Side-chain substitutions in a minibinder against a DUF3828 domain-containing protein

The target is a DUF3828 domain-containing protein from Rhodospirillales.

Target sequence: MMLTNTLRAVLLAAGLALAACTAPAPGGFDSPQALLDDIYGQYADQPAGSGIDLAAPGIVARYFTPETAALIEADTARAKAANDVPVLDGDPFVGSQDWQITDLDKAVAKSAEPDKTMAIVKFMNYGQPAEVKLHLALSTKGWQIADIDWGYDTLTKILQE

Starting binder sequence: MPRGFFYYLYFKKKLKEAETEEALDALIEELDEVAAEQRTPRSKEIMAAFRRVLISLFREKMA

The predicted pose of the binder on its target:
């Protein structure tokens, strides 16, 4: 039992045990597929706006390589300090500020490098077709996202402008 | 309206190119159209904050 009836029962005043959503489960992903399944299971056929809360403690560091996590966190810190809007003003995993995800398909590409690969994720967002490509890398924390390519731009490019 | 990502970069670039109050008004109108299409409270709050930032940046630019 991942969450039981100990101290966490008090934290479950928010009623979340069932998805292990009460607190992020820190830990690495053993494969690219495990990473994708964890991420996109939070979006596919869920209520509009459902998904990963990047503002939650530890979540950026869980999903992104250290270099990319640092870029995201710097953007967040800059925006907060300046009472400004972050450059990353939407959800990078689905490439939208406002979403409802259906018909999701995800695939990990074959890779010649054992510690890097790409994933292609296709879905409908409010009935419009969309696709994102994830550049995945194996770090000391497990498989993580090094970059996300939305076609018209990438996560690391927008954060380095 | 396309559901593109990165409204901040798009509108900030457009604001940089705006040289008249008419251009600003057109840009704010475009932003308001995008904001009206947002469905979640979080998205609406982000767009409202950006509206405030855009107007402030224009005032500084034209001062």
């Amino acid at each position: 039992m991942m969450l039981t009836n100990t101290l966490r029962a008090v934290l479950l005043a928010a009623g979340l045990a069932l998805a292990a959503c009460t607190a992020p489960a820190p830990g690495g992903f053993d494969s690219p597929q495990a990473l994708l399944d964890d991420i996109y299971g939070q979006y596919a056929d869920q209520p509009a706006g459902s998904g990963i809360d990047l503002a939650a403690p530890g979540i950026v560091a869980r999903y992104f390589t250290p270099e990319t996590a640092a870029l995201i966190e710097a953007d967040t810190a800059r925006a907060k300090a300046a009472n400004d809007v972050p450059v990353l003003d939407g959800d990078p995993f689905v490439g939208s500020q406002d979403w409802q995800i259906t018909d999701l398909d995800k695939a990990v590409a074959k890779s010649a490098e054992p510690d890097k690969t790409m994933a292609i994720v296709k879905f409908m967002n409010y009935g419009q077709p969309a696709e994102v490509k994830l550049h995945l890398a194996l770090s000391t924390k497990g498989w993580q996202i090094a970059d996300i390519d939305w076609g018209y731009d990438t996560l690391t490019k927008i954060l380095q402008e | 309206m396309p559901r593109g990502f990165f409204y901040y970069l798009y509108f900030k670039k457009k604001l940089k190119e705006a040289e008249t109050e008419e251009a600003l008004d057109a840009l704010i109108e475009e932003l308001d159209e995008v904001a009206a299409e947002q469905r979640t409270p979080r998205s609406k709050e982000i767009m409202a904050a950006f509206r405030r930032v855009l107007i402030s940046l224009f005032r500084e630019k034209m001062a």

All structures and binding outcomes described here are computed predictions, and none has been measured.

The first trial makes Y8T in the binder's first helix, and the modelled interface improves. Tyrosine lies against target D84, V85 and V87 and hydrogen-bonds to D84. Threonine keeps the main-chain bond to target D89 and adds side-chain hydrogen bonds to D89 and the backbone of P86. A hydroxyl held close to the helix appears to suit this target loop, and the variant becomes the current lead.

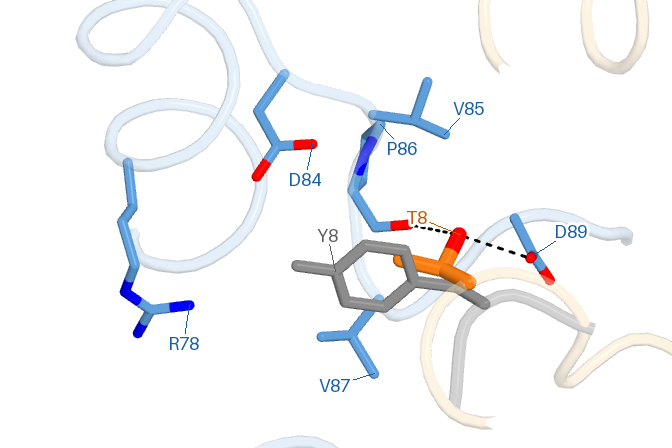
Binder Y8T beside target R78, D84, V85, P86, V87 and D89, with the old side chain gray, the new one orange and target residues blue. Here and below, any dashes link polar atoms that lie close in one sampled model; the discussion ignores those that don't recur across predictions.

L9F, at the next position, is predicted to weaken binding. Leucine rests against target V87 and I158, whereas the phenylalanine variant cannot be placed reliably on the target. The rigid ring may be too bulky for this nonpolar patch, although there are no new contacts to confirm it. Leucine stays.

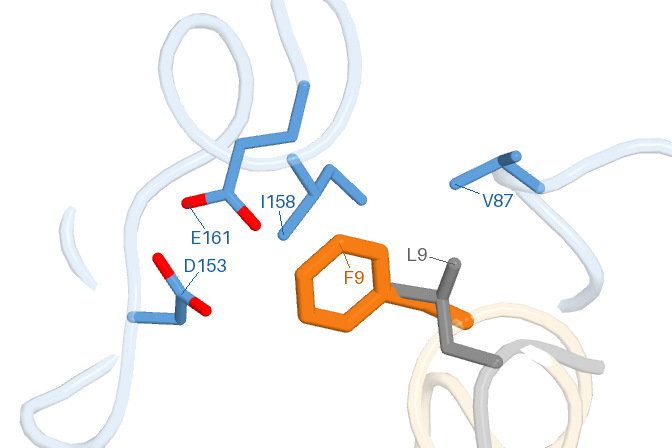
Binder L9F with target V87, D153, I158 and E161.

With R3E+S56R, the modelled interface improves. Binder position 3 only grazes target Y152 with either charge. In the third helix, S56 has no stable partner, but arginine reaches the backbone of target A82 and N83 and hydrogen-bonds to both. These bonds are the more visible explanation, though neither substitution is tested alone. Both enter the current lead.

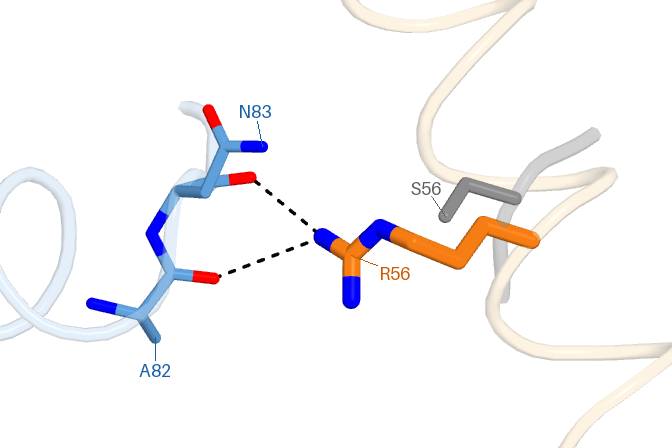
Binder S56R with target A82 and N83.

The fourth trial, L57Q, leaves predicted binding about the same. Leucine makes no lasting contact from this third-helix position, while glutamine hydrogen-bonds to target D84. Binder T8 also gains contact with target V85, and binder K12 no longer sits near the like charge of target R78. These apparently favorable changes bring no clear benefit, and the current lead is retained.

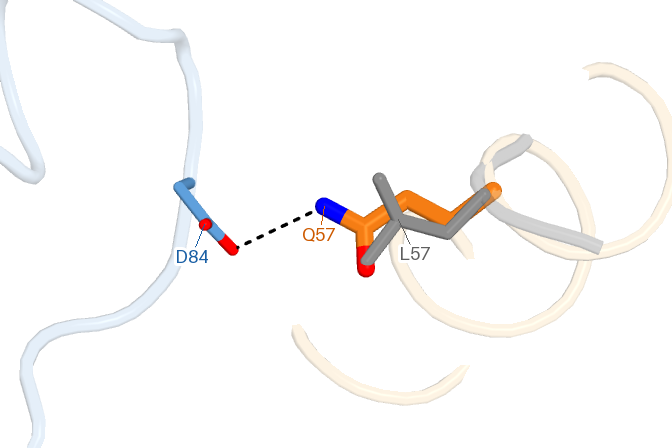
Binder L57Q with target D84.

F6S, in the binder's N-terminal loop, is predicted to strengthen binding. Phenylalanine lies against target W150, Y152 and I158; serine instead touches V87 and hydrogen-bonds to its backbone. The neighboring binder F5 loses contact with target D89 but gains D91 and I158, so removing one ring may let the other settle more fully. The serine is carried forward.

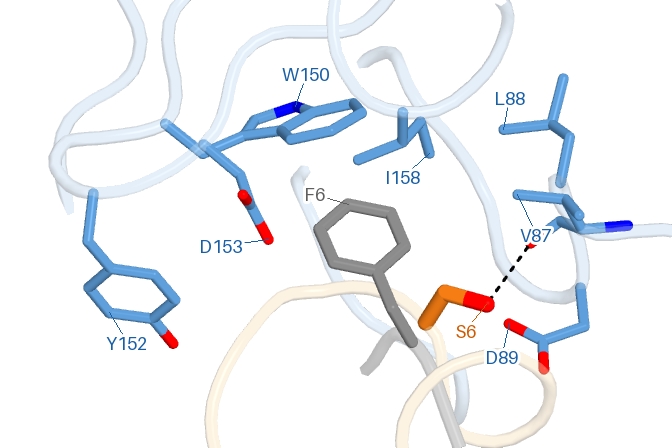
Binder F6S with target V87, D89, W150, Y152 and I158.

The modelled interface deteriorates sharply with F5Y+L9A. In the current lead, binder F5 nestles among target L88, G90, D91, P92, G95, W150 and I158, and binder L9 meets V87, I158 and E161. In the variant the binder shifts, leaving tyrosine with only a main-chain bond to target Q97 and alanine without a stable partner. Binder T8 also loses its hold on target P86. A hydroxyl that is hard to bury and a shortened nonpolar side chain could each contribute, and neither is kept.

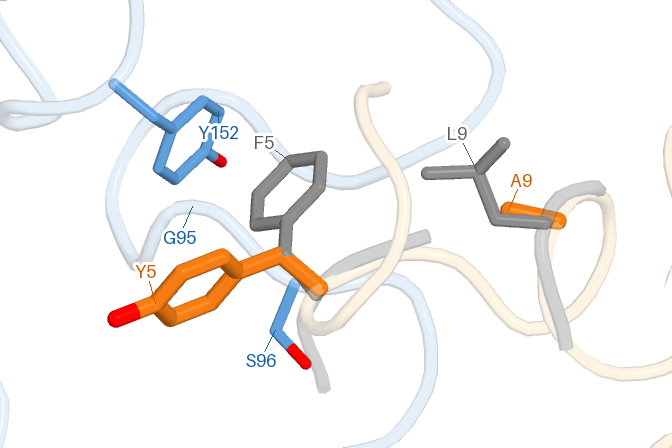
Binder F5Y+L9A with target G95, S96 and Y152, the old binder superimposed on the new pose.

The seventh trial makes F5Q alone, which is expected to weaken binding. Glutamine gives up the ring's extensive packing and merely brushes target Y152 and D153, while binder R56 loses its bond to target A82. A polar amide seems a poor match for the pocket around target P92 and W150, and phenylalanine remains.

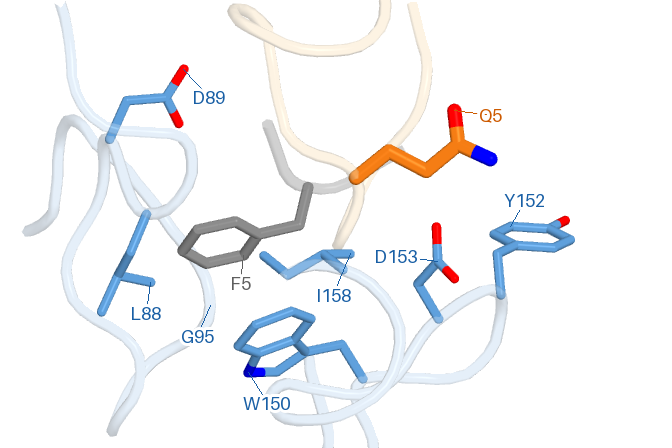
Binder F5Q with target L88, G95, W150, Y152, D153 and I158.

Y7N+R42W causes a large deterioration of the modelled interface. Binder Y7, in the first helix, leans on target Q97 and bonds to D89 through its main chain, while binder R42, in the third, only skims target G49 and W99. The variant has no dependable bound arrangement, so the contacts cannot show whether losing the tyrosine ring or adding tryptophan is responsible. The pair is set aside.

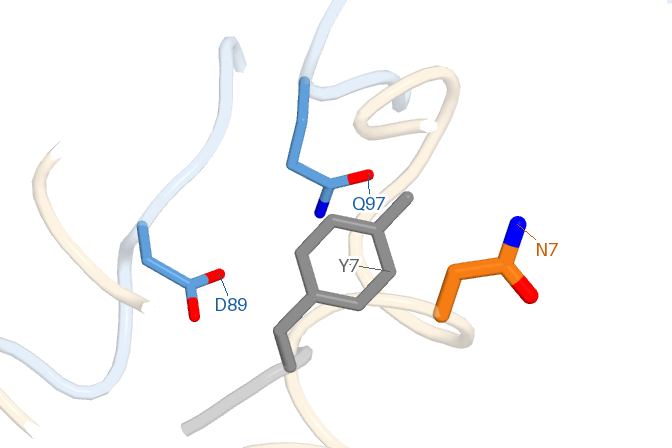
Binder Y7N with target D89 and Q97, the variant superimposed on the earlier design's pose.

The ninth trial, K13R+L57Q, is predicted to strengthen binding. Neither original residue engages the target consistently. Arginine now forms a salt bridge from the first helix to target E161, and glutamine again hydrogen-bonds to target D84, although binder R56 loses its bond to target A82. Since L57Q alone makes little difference in an earlier background, the salt bridge is the likelier cause, possibly acting together with the glutamine. Both substitutions join the current lead.

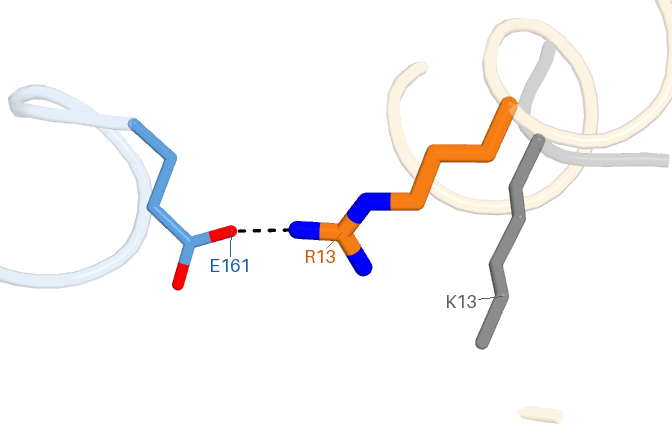
Binder K13R with target E161.

Predicted binding weakens greatly with L9G. Leucine covers target V87, I158 and E161, and glycine has no side chain to replace those contacts. Glycine also favors helices poorly, so lost packing may be compounded by a less stable first helix. The current lead is unchanged.

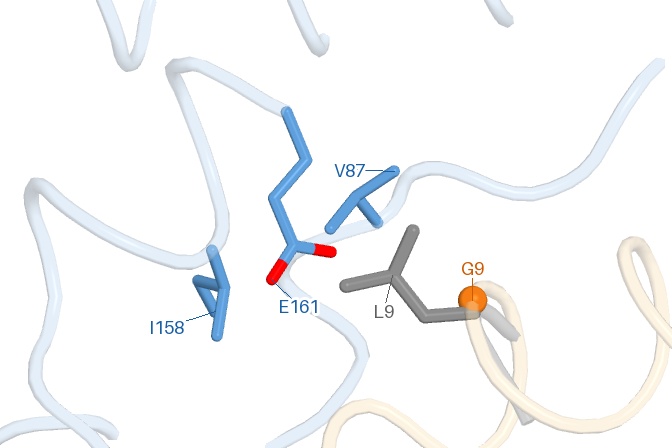
Binder L9G with target V87, I158 and E161.

Q38R+F50L improves the modelled interface. In the loop before the binder's third helix, glutamine hardly reaches target Q97 and D98, whereas arginine hydrogen-bonds to the former and forms a salt bridge with the latter. Leucine at binder position 50 preserves the contact that phenylalanine makes with target V85. Elsewhere, binder R56 regains target A82 and binder L9 loses target V87. The new charge pair is a plausible cause, but its effect is not isolated, and both substitutions are adopted.

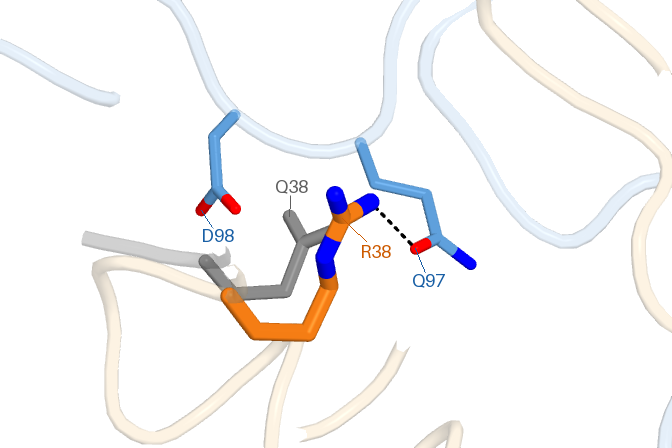
Binder Q38R with target Q97 and D98.

In the twelfth trial, F5S+V53R, the modelled interface deteriorates. Serine vacates the pocket filled by binder F5 and makes only glancing contact with target W150 and D153. Arginine keeps the contact of binder V53 with target D84, adding a salt bridge to it and a bond to the A82 backbone, but binder R56 and Q57 lose their bonds to those same residues. The arginine may thus only displace its neighbors while the pocket goes unfilled. Neither substitution is retained.

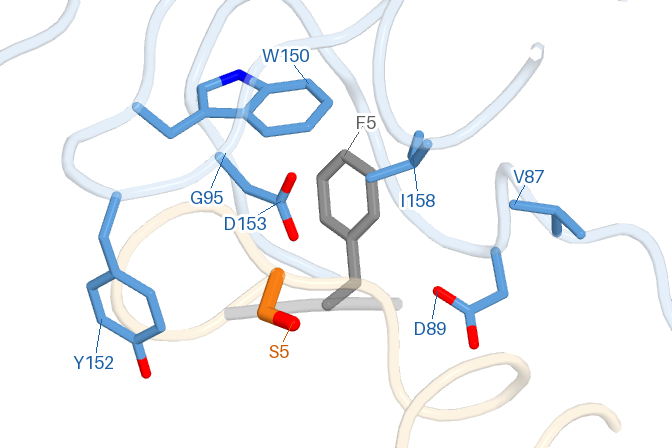
Binder F5S with target G95, W150, Y152, D153 and I158.

Y7F has no appreciable effect on predicted binding. Phenylalanine reproduces both the packing against target Q97 and the main-chain bond to target D89, which suggests that the tyrosine hydroxyl is dispensable. The current lead keeps Y7.

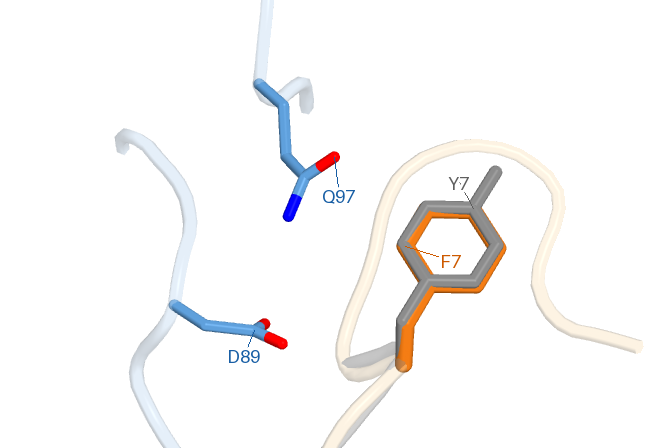
Binder Y7F with target D89 and Q97.

With R42E, the modelled interface holds roughly level. Arginine makes only marginal contact with target W99, and glutamate makes none that persists. Tolerance of a charge reversal fits a position at the edge of the interface. The substitution is not taken up.

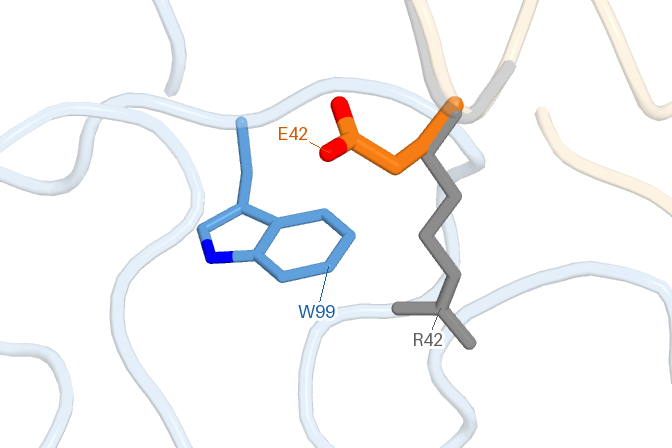
Binder R42E with target W99.

The fifteenth trial, F5M+A49R, leaves predicted binding essentially unchanged. Methionine occupies much of the phenylalanine site, including target P92 and W150, but misses L88 and I158. In the third helix, where alanine scarcely meets target V85, arginine lies against it and hydrogen-bonds to target N83. Binder S6 also trades target V87 for bonds to D89 and Y152. Methionine may be an adequate nonpolar replacement, or the other gains may offset its cost. The current lead stands.

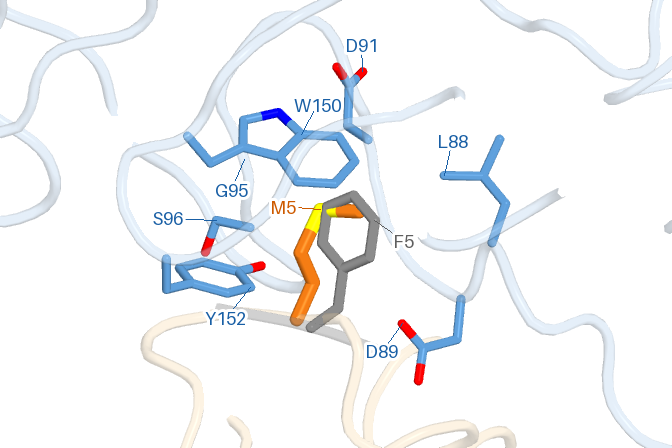
Binder F5M with target L88, D91, G95, S96, W150 and Y152.

R38S+R39P is predicted to weaken binding. Serine loses the hydrogen bond to target Q97 and the salt bridge to D98 made by binder R38. Proline still touches target D98 and Y126, but it has no amide hydrogen to donate, and the main-chain bonds from binder positions 39 and 40 to D98 disappear. Either substitution could loosen this loop's grip, and both are dropped.

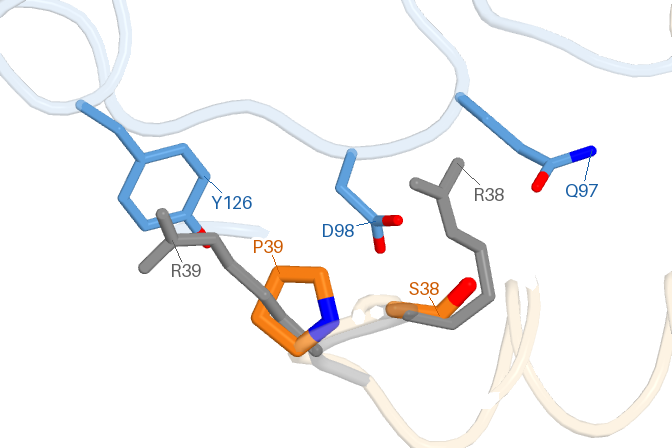
Binder R38S+R39P with target Q97, D98 and Y126.

Under S6G+L9I, the modelled interface deteriorates. Glycine exchanges the serine's contacts with target V87 for a main-chain bond to D89. Isoleucine retains the leucine's contacts with target I158 and E161 and adds V87, yet binder F5 loses target D91 and I158. A more flexible loop or a β-branched neighbor might unseat the ring, and the trial does not distinguish them. The pair is not carried forward.

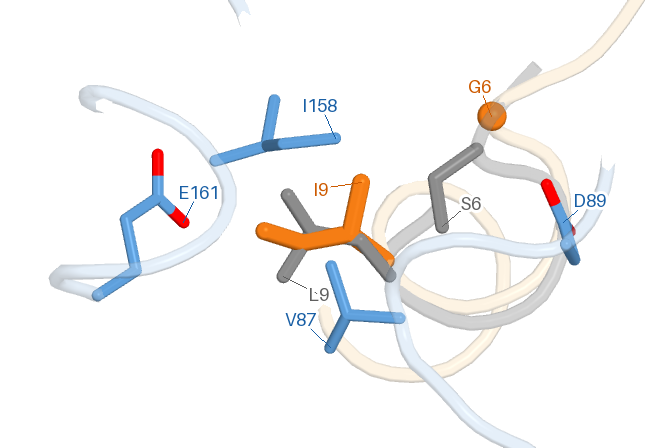
Binder S6G+L9I with target V87, D89, I158 and E161.

The highest-ranked design in the series carries R3E+F6S+Y8T+K13R+Q38R+F50L+S56R+L57Q. Its interface is modelled with confidence, and its predicted binding is far better than that of the starting binder.

Final binder sequence: MPEGFSYTLYFKRKLKEAETEEALDALIEELDEVAAERRTPRSKEIMAALRRVLIRQFREKMA

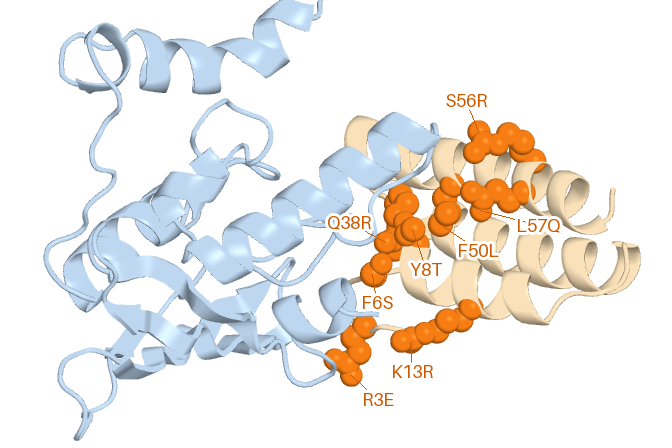
The whole final complex, with the target pale blue, the binder pale orange and side chains that differ from the start shown as orange spheres.

The predictions favor a binder that anchors its N-terminal loop and first helix against the target's loops. Binder position 5 needs a large nonpolar side chain for the pocket around target P92 and W150: phenylalanine serves, and methionine is tolerated alongside A49R. Small hydroxyl-bearing residues, serine at 6 and threonine at 8, are preferred to aromatic rings beside target P86 to D89. Binder position 7 accepts tyrosine or phenylalanine against target Q97, and position 9 does best with leucine against target I158.

Around this core, the predictions favor long polar side chains that reach acidic residues or exposed backbone. Binder R13 pairs with target E161, R38 with target Q97 and D98, and R56 with the target backbone at A82 and N83, although each enters with a second substitution. Binder L50, V53 and Q57 line target D84 and V85, while position 42 tolerates either charge. The changes to avoid are glutamine at binder position 5 and glycine or phenylalanine at 9. On the less direct evidence of paired substitutions, the predictions also disfavor serine or tyrosine at 5, glycine at 6, alanine or isoleucine at 9, Y7N+R42W, and changes at 38 and 39 that break the loop's bonds to target D98.